Interviewer: The target is the bacterial acyl-CoA thioester hydrolase YbgC: MVYHASYVAFYERARTEMLRHHHFSQQVLLAERVAFVVRKMTLEYYAPARLDDMLEVQTEITSMRGTALVFTQRIVNAENTLLNEAEVLIVCVDPLKMKPRALPKSIVAEFKQ

The starting antibody Fv, numbered sequentially along each chain (H: heavy, L: light), is: VH: QVQLVQSGAEVKKPGSSVKVSCKASGGSSSLLAISWVRQAPGQGLEWMGWINTYNGFTNYAQKFQGRVIITADESSNTAYMELNSLKSEDTAVYYCAKPPKNLFSIGRRPPDGRFAIWGQGTMVTVSS VL: DIVLTQTPLSLPVSLGDQASISCRSSQSLSRRLANLNFHWYLQKPGQSPKLLIYKASNRASGVPDRFSGSGSGTDFTLKISRVEAEDLGVYFCSQGSSSGTITFGAGTKLELK

The two are predicted to dock like this:
């Protein structure tokens, strides 16, 4: 059985890869004095995952507001059974000051409909 | 806004192949997930398959398995659908479609199947 | 293989009428996944399909509030509270399968009496 905290790591990897795919790598974000910090994470556990399961992580940005992003994420297995769902509140901070800052215009433009 | 612009209409003979292109343009566009959907004259919509350009994974509808090849070229921001061994029944408008940019998946499935952006369609006519 | 059965296939209306279109899925997914993978499209004559309702009940950008989607599990409904001329066309439901394929219903033609 997958340890319940492992889902947090799976979700973090998926958010990182989504941002990188949209050209917001860690290097790009640091150059703009941007870091993202998880402020709140709510998980719902629907069914257990097994260690050998092929898992798919689905990631959606569902809200952008001021300094914050909300991700809604889900994990399904190869049989398309919903195992886990998360709502993740991420705050954009200035990594030098460790204080909230506005979302970069480039990120808002990329993910705004 | 992201736009999907497809190659022009084609007329083909039975037994030949067609390759339709779909270029994403406008803004900071991304191909991440491209599906191909066709519509025969007077008929409904028929999903053919998709490509996940993040990992190169493809999945095809059973009807087209072995005849369709979906590829992508990230450098030109273009996806392709190739259909082989054409028959008259393949006469249709072929659409490319993609989810909105705020969806991402690194699995084997299209992200929830939501086609927010569609190409203009490419008419492919197969006749003797 | 999912089968999506739309009823009716043709729906003649007068402008201002209420309209209701049903779509039934042969697939047995969990209720939440079934809804998350279920969408409605409108195709007007000579145009590409356009996303109308996503995740069973969410209106796409620019879709008037006279459109509403509902349902769960295997039974889904699209309603138009007051049909306008711009609403005429063919409505398609779609759903993603457990095997990672997507199926469309046969379509419902909304047309004037």
């Amino acid at each position: 059985m997958v340890y319940h905290a492992s889902y947090v790591a799976f979700y973090e990897r998926a958010r990182t890869e989504m941002l990188r795919h949209h050209h917001f790598s860690q290097q790009v974000l640091l150059a703009e004095r941007v870091a993202f910090v998880v402020r709140k994470m709510t998980l719902e556990y629907y069914a257990p995952a097994r260690l050998d399961d092929m898992l798919e992580v689905q990631t959606e940005i569902t809200s952008m507001r001021g300094t914050a992003l909300v991700f809604t994420q889900r994990i399904v297995n190869a049989e398309n059974t919903l195992l886990n769902e998360a709502e993740v509140l991420i705050v954009c901070v200035d990594p030098l000051k460790m204080k909230p800052r506005a979302l970069p215009k480039s990120i808002v433009a990329e993910f705004k409909q | 806004q992201v736009q999907l612009v497809q190659s022009g209409a084609e007329v083909k003979k039975p037994g030949s192949s067609v390759k339709v292109s779909c270029k994403a343009s406008g803004g900071s566009s991304s191909l991440l997930a491209i599906s191909w959907v066709r519509q025969a004259p007077g008929q409904g919509l028929e999903w053919m398959g998709w490509i996940n350009t993040y990992n190169g994974f493809t999945n095809y509808a059973q009807k087209f398995q072995g005849r369709v090849i979906i590829t992508a070229d990230e450098s030109s921001n273009t996806a392709y659908m190739e259909l082989n061994s054409l028959k008259s029944e393949d006469t249709a408008v072929y659409y490319c479609a993609k989810p909105p940019k705020n969806l991402f998946s690194i699995g084997r499935r299209p992200p929830d199947g939501r086609f927010a952006i569609w190409g203009q369609g490419t008419m492919v006519t197969v006749s003797s | 293989d999912i089968v999506l059965t739309q009823t009716p296939l043709s729906l003649p209306v007068s402008l201002g009428d209420q309209a209701s279109i049903s779509c039934r899925s042969s697939q047995s997914l969990s209720r939440r996944l079934a809804n998350l993978n279920f969408h409605w499209y409108l195709q007007k004559p000579g145009q590409s399909p356009k996303l109308l309702i996503y995740k069973a009940s969410n209106r796409a950008s620019g879709v008037p509030d006279r459109f509403s989607g509902s349902g769960s599990g295997t039974d889904f409904t699209l309603k138009i509270s007051r049909v306008e001329a711009e609403d005429l066309g063919v409505y398609f439901c779609s759903q993603g399968s457990s095997s990672g394929t997507i199926t469309f219903g046969a379509g419902t033609k909304l047309e004037l009496k």

Designer: All structures and binding effects here are computed, and none has been tested experimentally.

Interviewer: What does H:K101S do in CDR-H3?

Designer: Predicted binding is stronger, so this becomes the baseline. The lysine lies against target H22 and E110, forming a salt bridge with E110; serine instead hydrogen-bonds to E110's backbone. A small polar residue may fit here more comfortably.

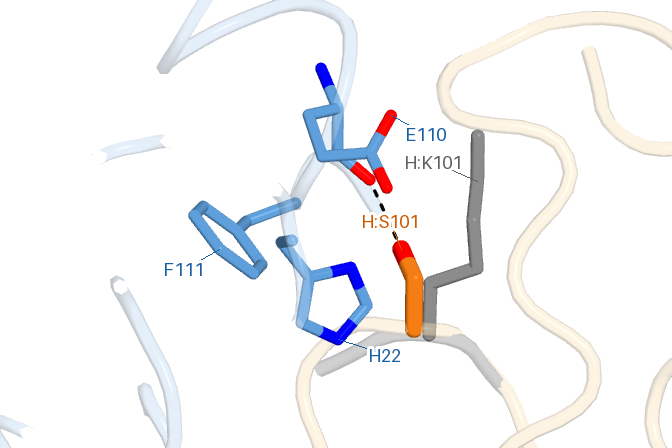
H:K101S beside target H22, E110 and F111, with the old side chain gray, the new one orange and the target blue. These views use one predicted model apiece and draw its polar contacts as dashes; the text counts only contacts that most of the models share.

Interviewer: What about H:Y54N, H:N102W and L:L29N together?

Designer: They rank worse and are dropped. In CDR-H2, H:N54 loses the tyrosine's packing on target E17. H:W102 reaches F111 and K112 but gives up the asparagine's side-chain hydrogen bond to I61, while L:N29 loses a faint touch on N80. No single edit can be blamed.

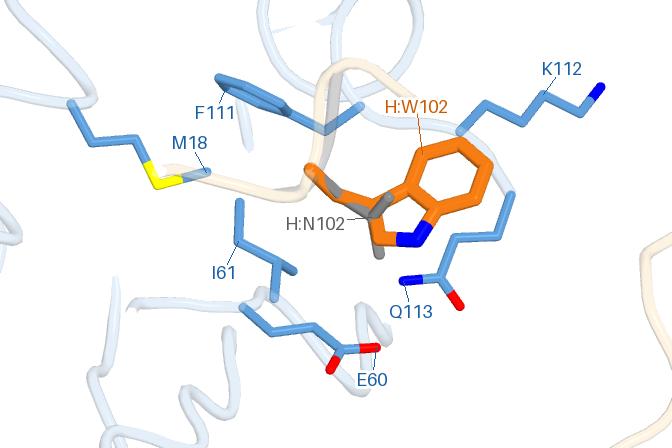
H:N102W with target I61, F111, K112 and Q113.

Interviewer: And H:S28L, in CDR-H1?

Designer: The ranking is about the same, so the baseline stays. Leucine trades serine's side-chain hydrogen bond to target E110 for packing on F24 and E110, plus a backbone bond to H23. The gains and loss may cancel.

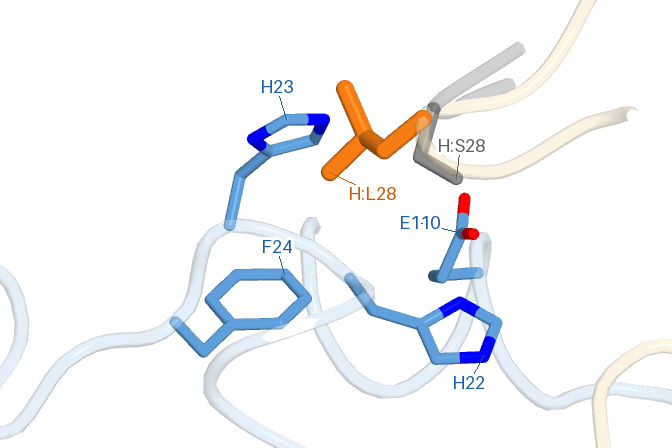
H:S28L near target H23, F24 and E110.

Interviewer: How does L:S98R fare in CDR-L3?

Designer: Predicted binding is essentially unchanged, and serine stays. It only grazes the target's A78 to N80 loop. Arginine hydrogen-bonds to E79's backbone but forms no salt bridge.

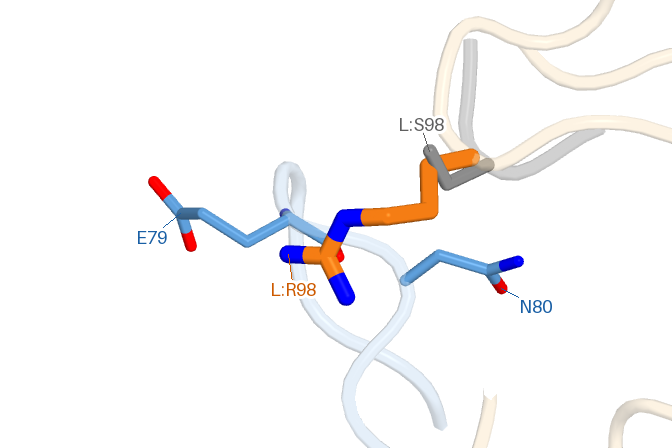
L:S98R beside target E79 and N80.

Interviewer: Suppose we combine H:F104H and H:G107I, both in CDR-H3?

Designer: The modelled interaction gets much weaker, so neither is kept. Phenylalanine rests against target helix residues E17, M18 and H21; histidine hydrogen-bonds to H21 but loses E17. Isoleucine adds bulk against L55 and E56, where glycine hardly makes contact. Either a more polar ring or a crowded loop could be responsible.

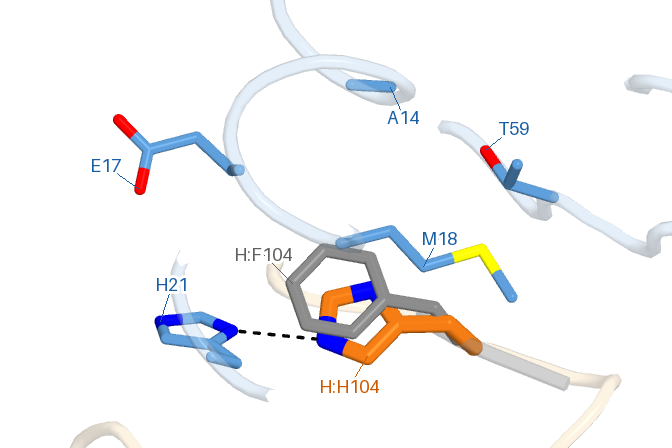
H:F104H with target E17, M18, H21 and T59.

Interviewer: What happens with H:L103M, H:F104T and L:L36H?

Designer: The design ranks far worse and is set aside. The original residues lie against target E60, the helix and R74, respectively, but the variant cannot be placed reliably on the target. Losing the aromatic ring is a plausible cause, though it isn't isolated.

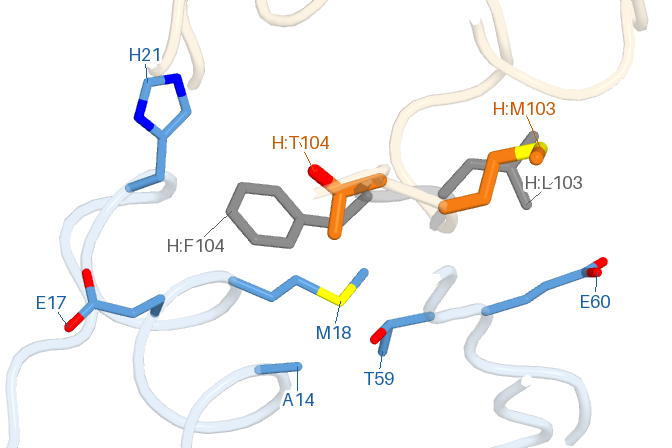
H:F104T and H:L103M with target M18, H21, T59 and E60.

Interviewer: And H:G107K alone?

Designer: It is predicted to bind much more weakly, so glycine remains. Lysine contacts target L55 and E56, but H:R109 loses its packing on E56, as H:Y54 does on E17. The loop may need glycine's small size or backbone freedom.

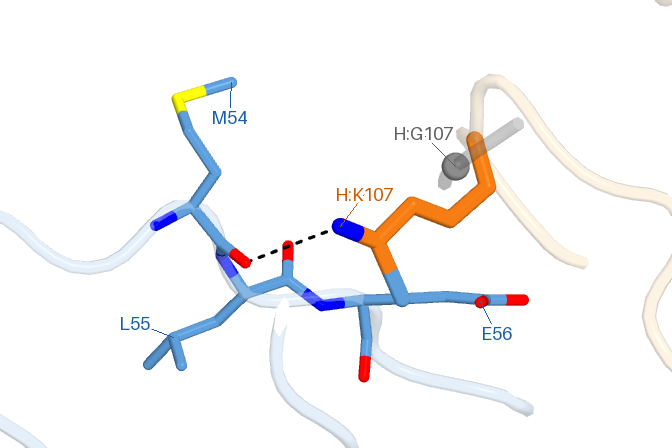
H:G107K next to target L55 and E56.

Interviewer: What comes of H:S28L with H:F104W and L:G96L?

Designer: This step is expected to help, and all three enter the baseline. Tryptophan keeps phenylalanine's helix contacts and backbone bond to target T59, and also packs against T59. H:L28 again reaches F24, while position L:96 makes no lasting contact either way. Since H:S28L alone changes little, the larger ring is an appealing explanation, but the gain belongs to the combination.

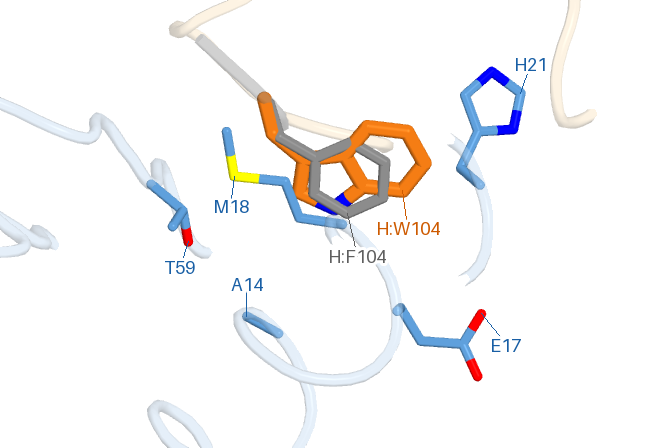
H:F104W with target E17, M18, H21 and T59.

Interviewer: How about H:L103S, L:L33N and L:S98Q?

Designer: Predicted binding is weaker, and the baseline holds. H:S103 loses leucine's packing on target E60. Both light-chain edits exchange packing on N80 for hydrogen bonds to the backbone, at N80 and E79 respectively. Such bonds compete with water and may not repay the lost packing.

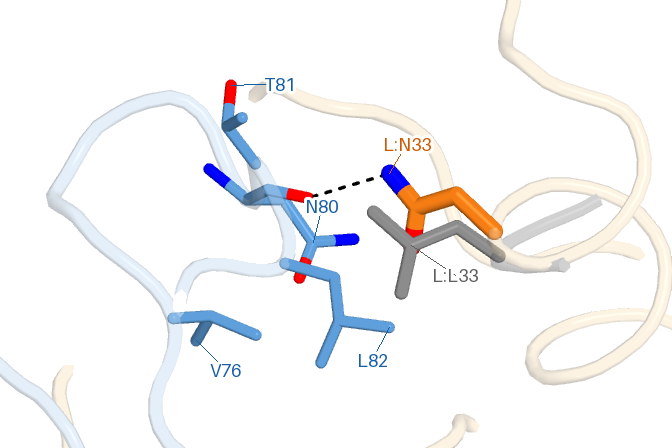
L:L33N near target N80, T81 and L82.

Interviewer: Does L:R32K matter, in CDR-L1?

Designer: It ranks about level and isn't adopted. Lysine preserves both the salt bridge to target E85 and the packing on L82, though it sits near positively charged R74. Either basic side chain seems to serve.

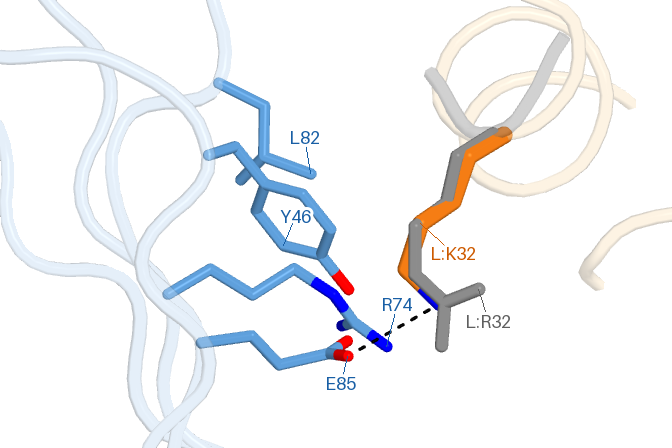
L:R32K with target R74, L82 and E85.

Interviewer: What of H:L32T, H:D112S and L:L36E?

Designer: The modelled interaction hardly changes, so the baseline stands. H:T32 sits more closely against target H21, and H:S112 removes a negative charge near E60. L:E36 adds a salt bridge to R74 but brings its own negative charge near E60, perhaps offsetting the benefits.

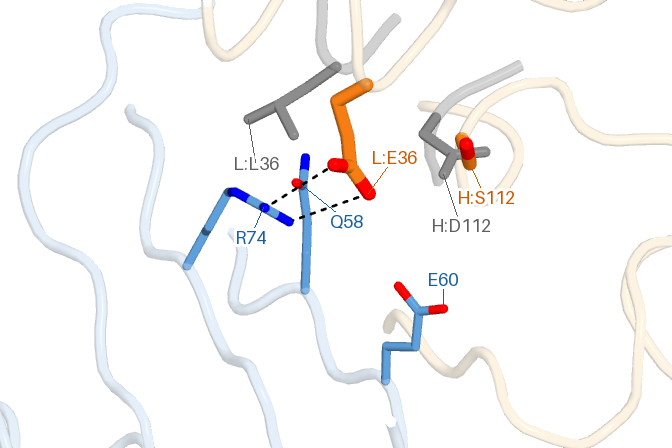
L:L36E and H:D112S with target Q58, E60 and R74.

Interviewer: And H:S29T, H:P100V and L:S97Y?

Designer: They are expected to hurt considerably and are discarded. H:T29 loses serine's hydrogen bonds to target H21 and E110, and neighbouring H:L28 loses its hold on H23 and F24. H:V100 packs against Q113, while L:Y97 finds no stable partner. CDR-H1 seems dislodged, though which edit does that is unclear.

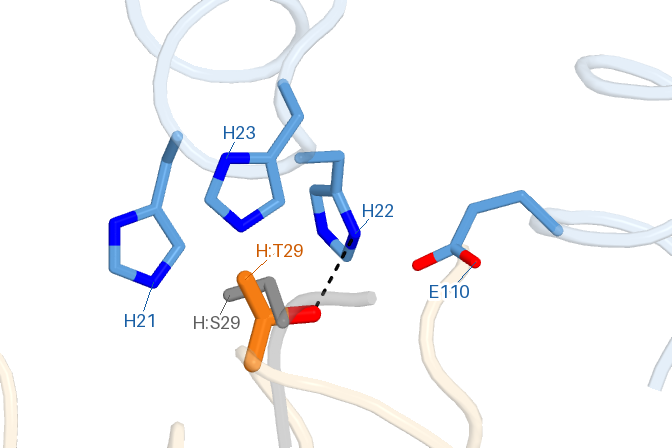
H:S29T beside target H21, H22, H23 and E110.

Interviewer: What does H:G107L do?

Designer: It ranks worse, so it isn't kept. Leucine settles against target E56, while H:R109 loses a hydrogen bond to N77's backbone. With lysine and leucine each costly alone, added bulk looks a likelier problem than charge.

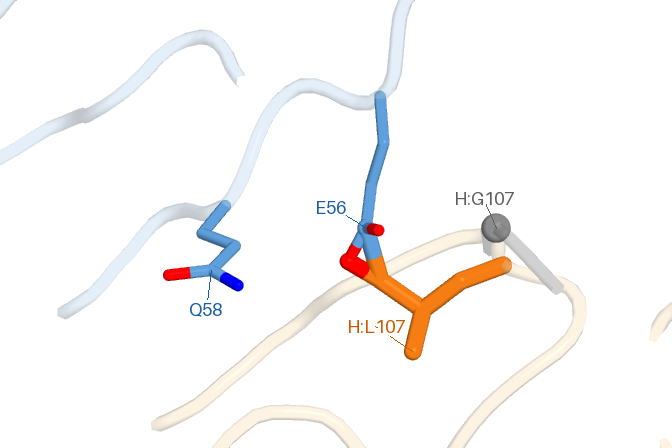
H:G107L near target E56 and Q58.

Interviewer: How do H:P100V and H:S101A fare together?

Designer: Predicted binding is far weaker, and both are left out. Valine, like proline, only brushes target Q113, and alanine actually gains contact with H22 and F111. The contacts don't explain the drop. Proline may brace CDR-H3, since both variants lacking it suffer, but its replacement is never tested alone.

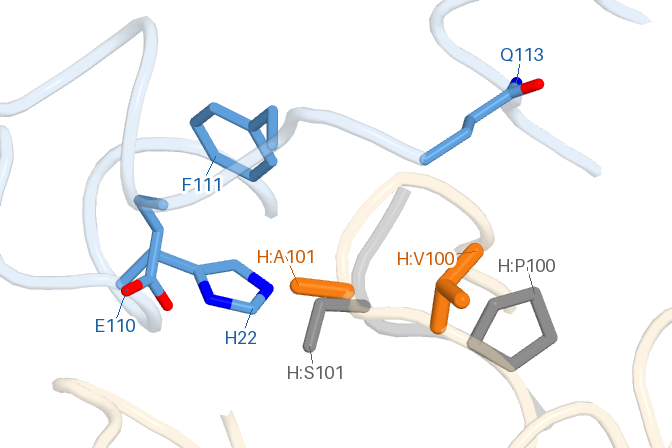
H:S101A and H:P100V with target H22, E110, F111 and Q113.

Interviewer: What about H:R114F with L:S98Y?

Designer: The pair ranks far worse and isn't carried forward. In CDR-H3, phenylalanine forfeits arginine's salt bridge to target E60 and finds nothing in return. L:Y98 lies against N80 just as serine does, so the lost bridge is the likelier cause.

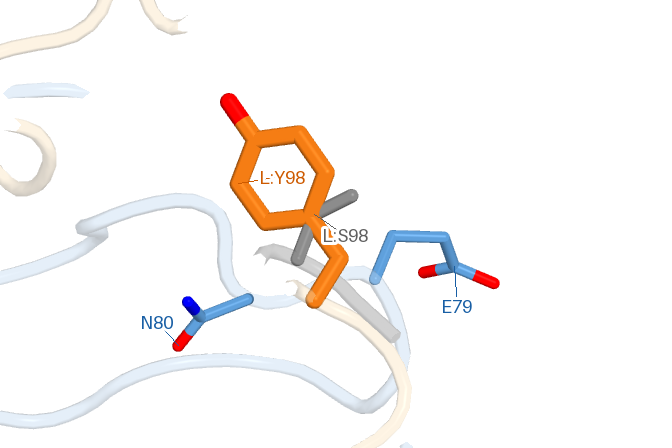
L:S98Y beside target E79 and N80.

Interviewer: And H:R114N by itself?

Designer: The modelled interaction gets much weaker, so arginine stays. Asparagine is shorter and neutral, and loses contact with target E60. This single edit supports the inference that the salt bridge matters.

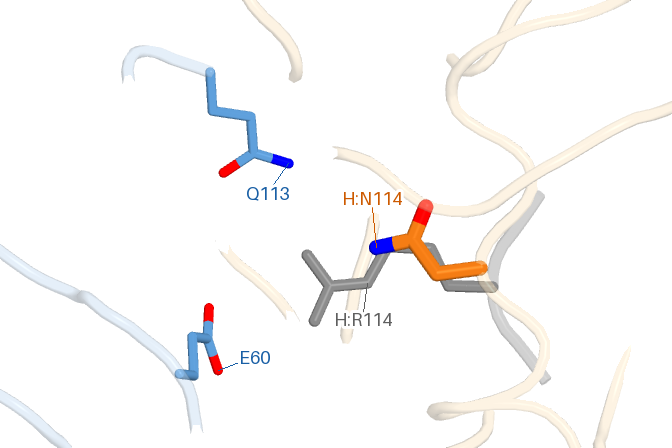
H:R114N with target E60 and Q113.

Interviewer: What happens with H:R109G and H:D112G in CDR-H3?

Designer: The design is predicted to bind more tightly and becomes the baseline. Neither glycine holds contact with the target. The arginine's salt bridge to E56 and its contacts with N77, A78 and N80 disappear, but so does the aspartate's repulsion with E60, and H:S105 now packs against E56. Charge relief or a freer loop may explain the gain; the edits aren't separated.

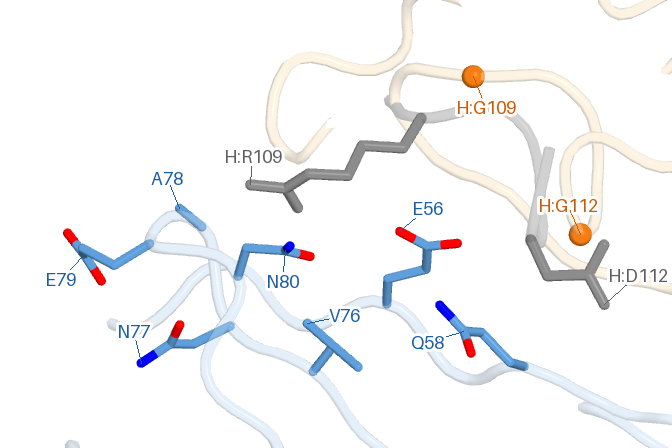
H:R109G and H:D112G with target E56, N77, A78 and N80.

Interviewer: Which design is best overall?

Designer: This one, carrying H:S28L, H:K101S, H:F104W, H:R109G, H:D112G and L:G96L. It ranks far better than the start, with a confidently predicted interface: VH: QVQLVQSGAEVKKPGSSVKVSCKASGGLSSLLAISWVRQAPGQGLEWMGWINTYNGFTNYAQKFQGRVIITADESSNTAYMELNSLKSEDTAVYYCAKPPSNLWSIGRGPPGGRFAIWGQGTMVTVSS VL: DIVLTQTPLSLPVSLGDQASISCRSSQSLSRRLANLNFHWYLQKPGQSPKLLIYKASNRASGVPDRFSGSGSGTDFTLKISRVEAEDLGVYFCSQLSSSGTITFGAGTKLELK

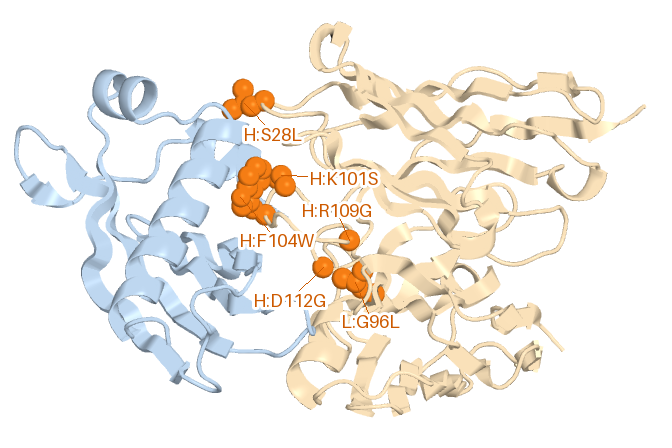
The whole final complex, with the target pale blue, the binder pale orange and side chains that differ from the start as orange spheres.

Interviewer: So what does this target want from a binder?

Designer: The predictions favor a large aromatic at H:104 against target E17, M18 and H21, with H:W104 and H:N102 pairing their backbones with T59 and I61. Target E60 suits positive partners, notably H:R114, alongside L:K55, and E85 accepts arginine or lysine at L:32. Near H22 and E110, serine is preferred over lysine at H:101.

They also favor keeping H:S29, H:P100 and the packing leucines H:L103 and L:L33, though that evidence comes from combined edits. Avoid bulk at H:107, uncharged replacements for H:R114, and probably smaller polar residues at H:104. Extra contacts alone do not guarantee stronger predicted binding: the best design gives up the salt bridges to both E110 and E56.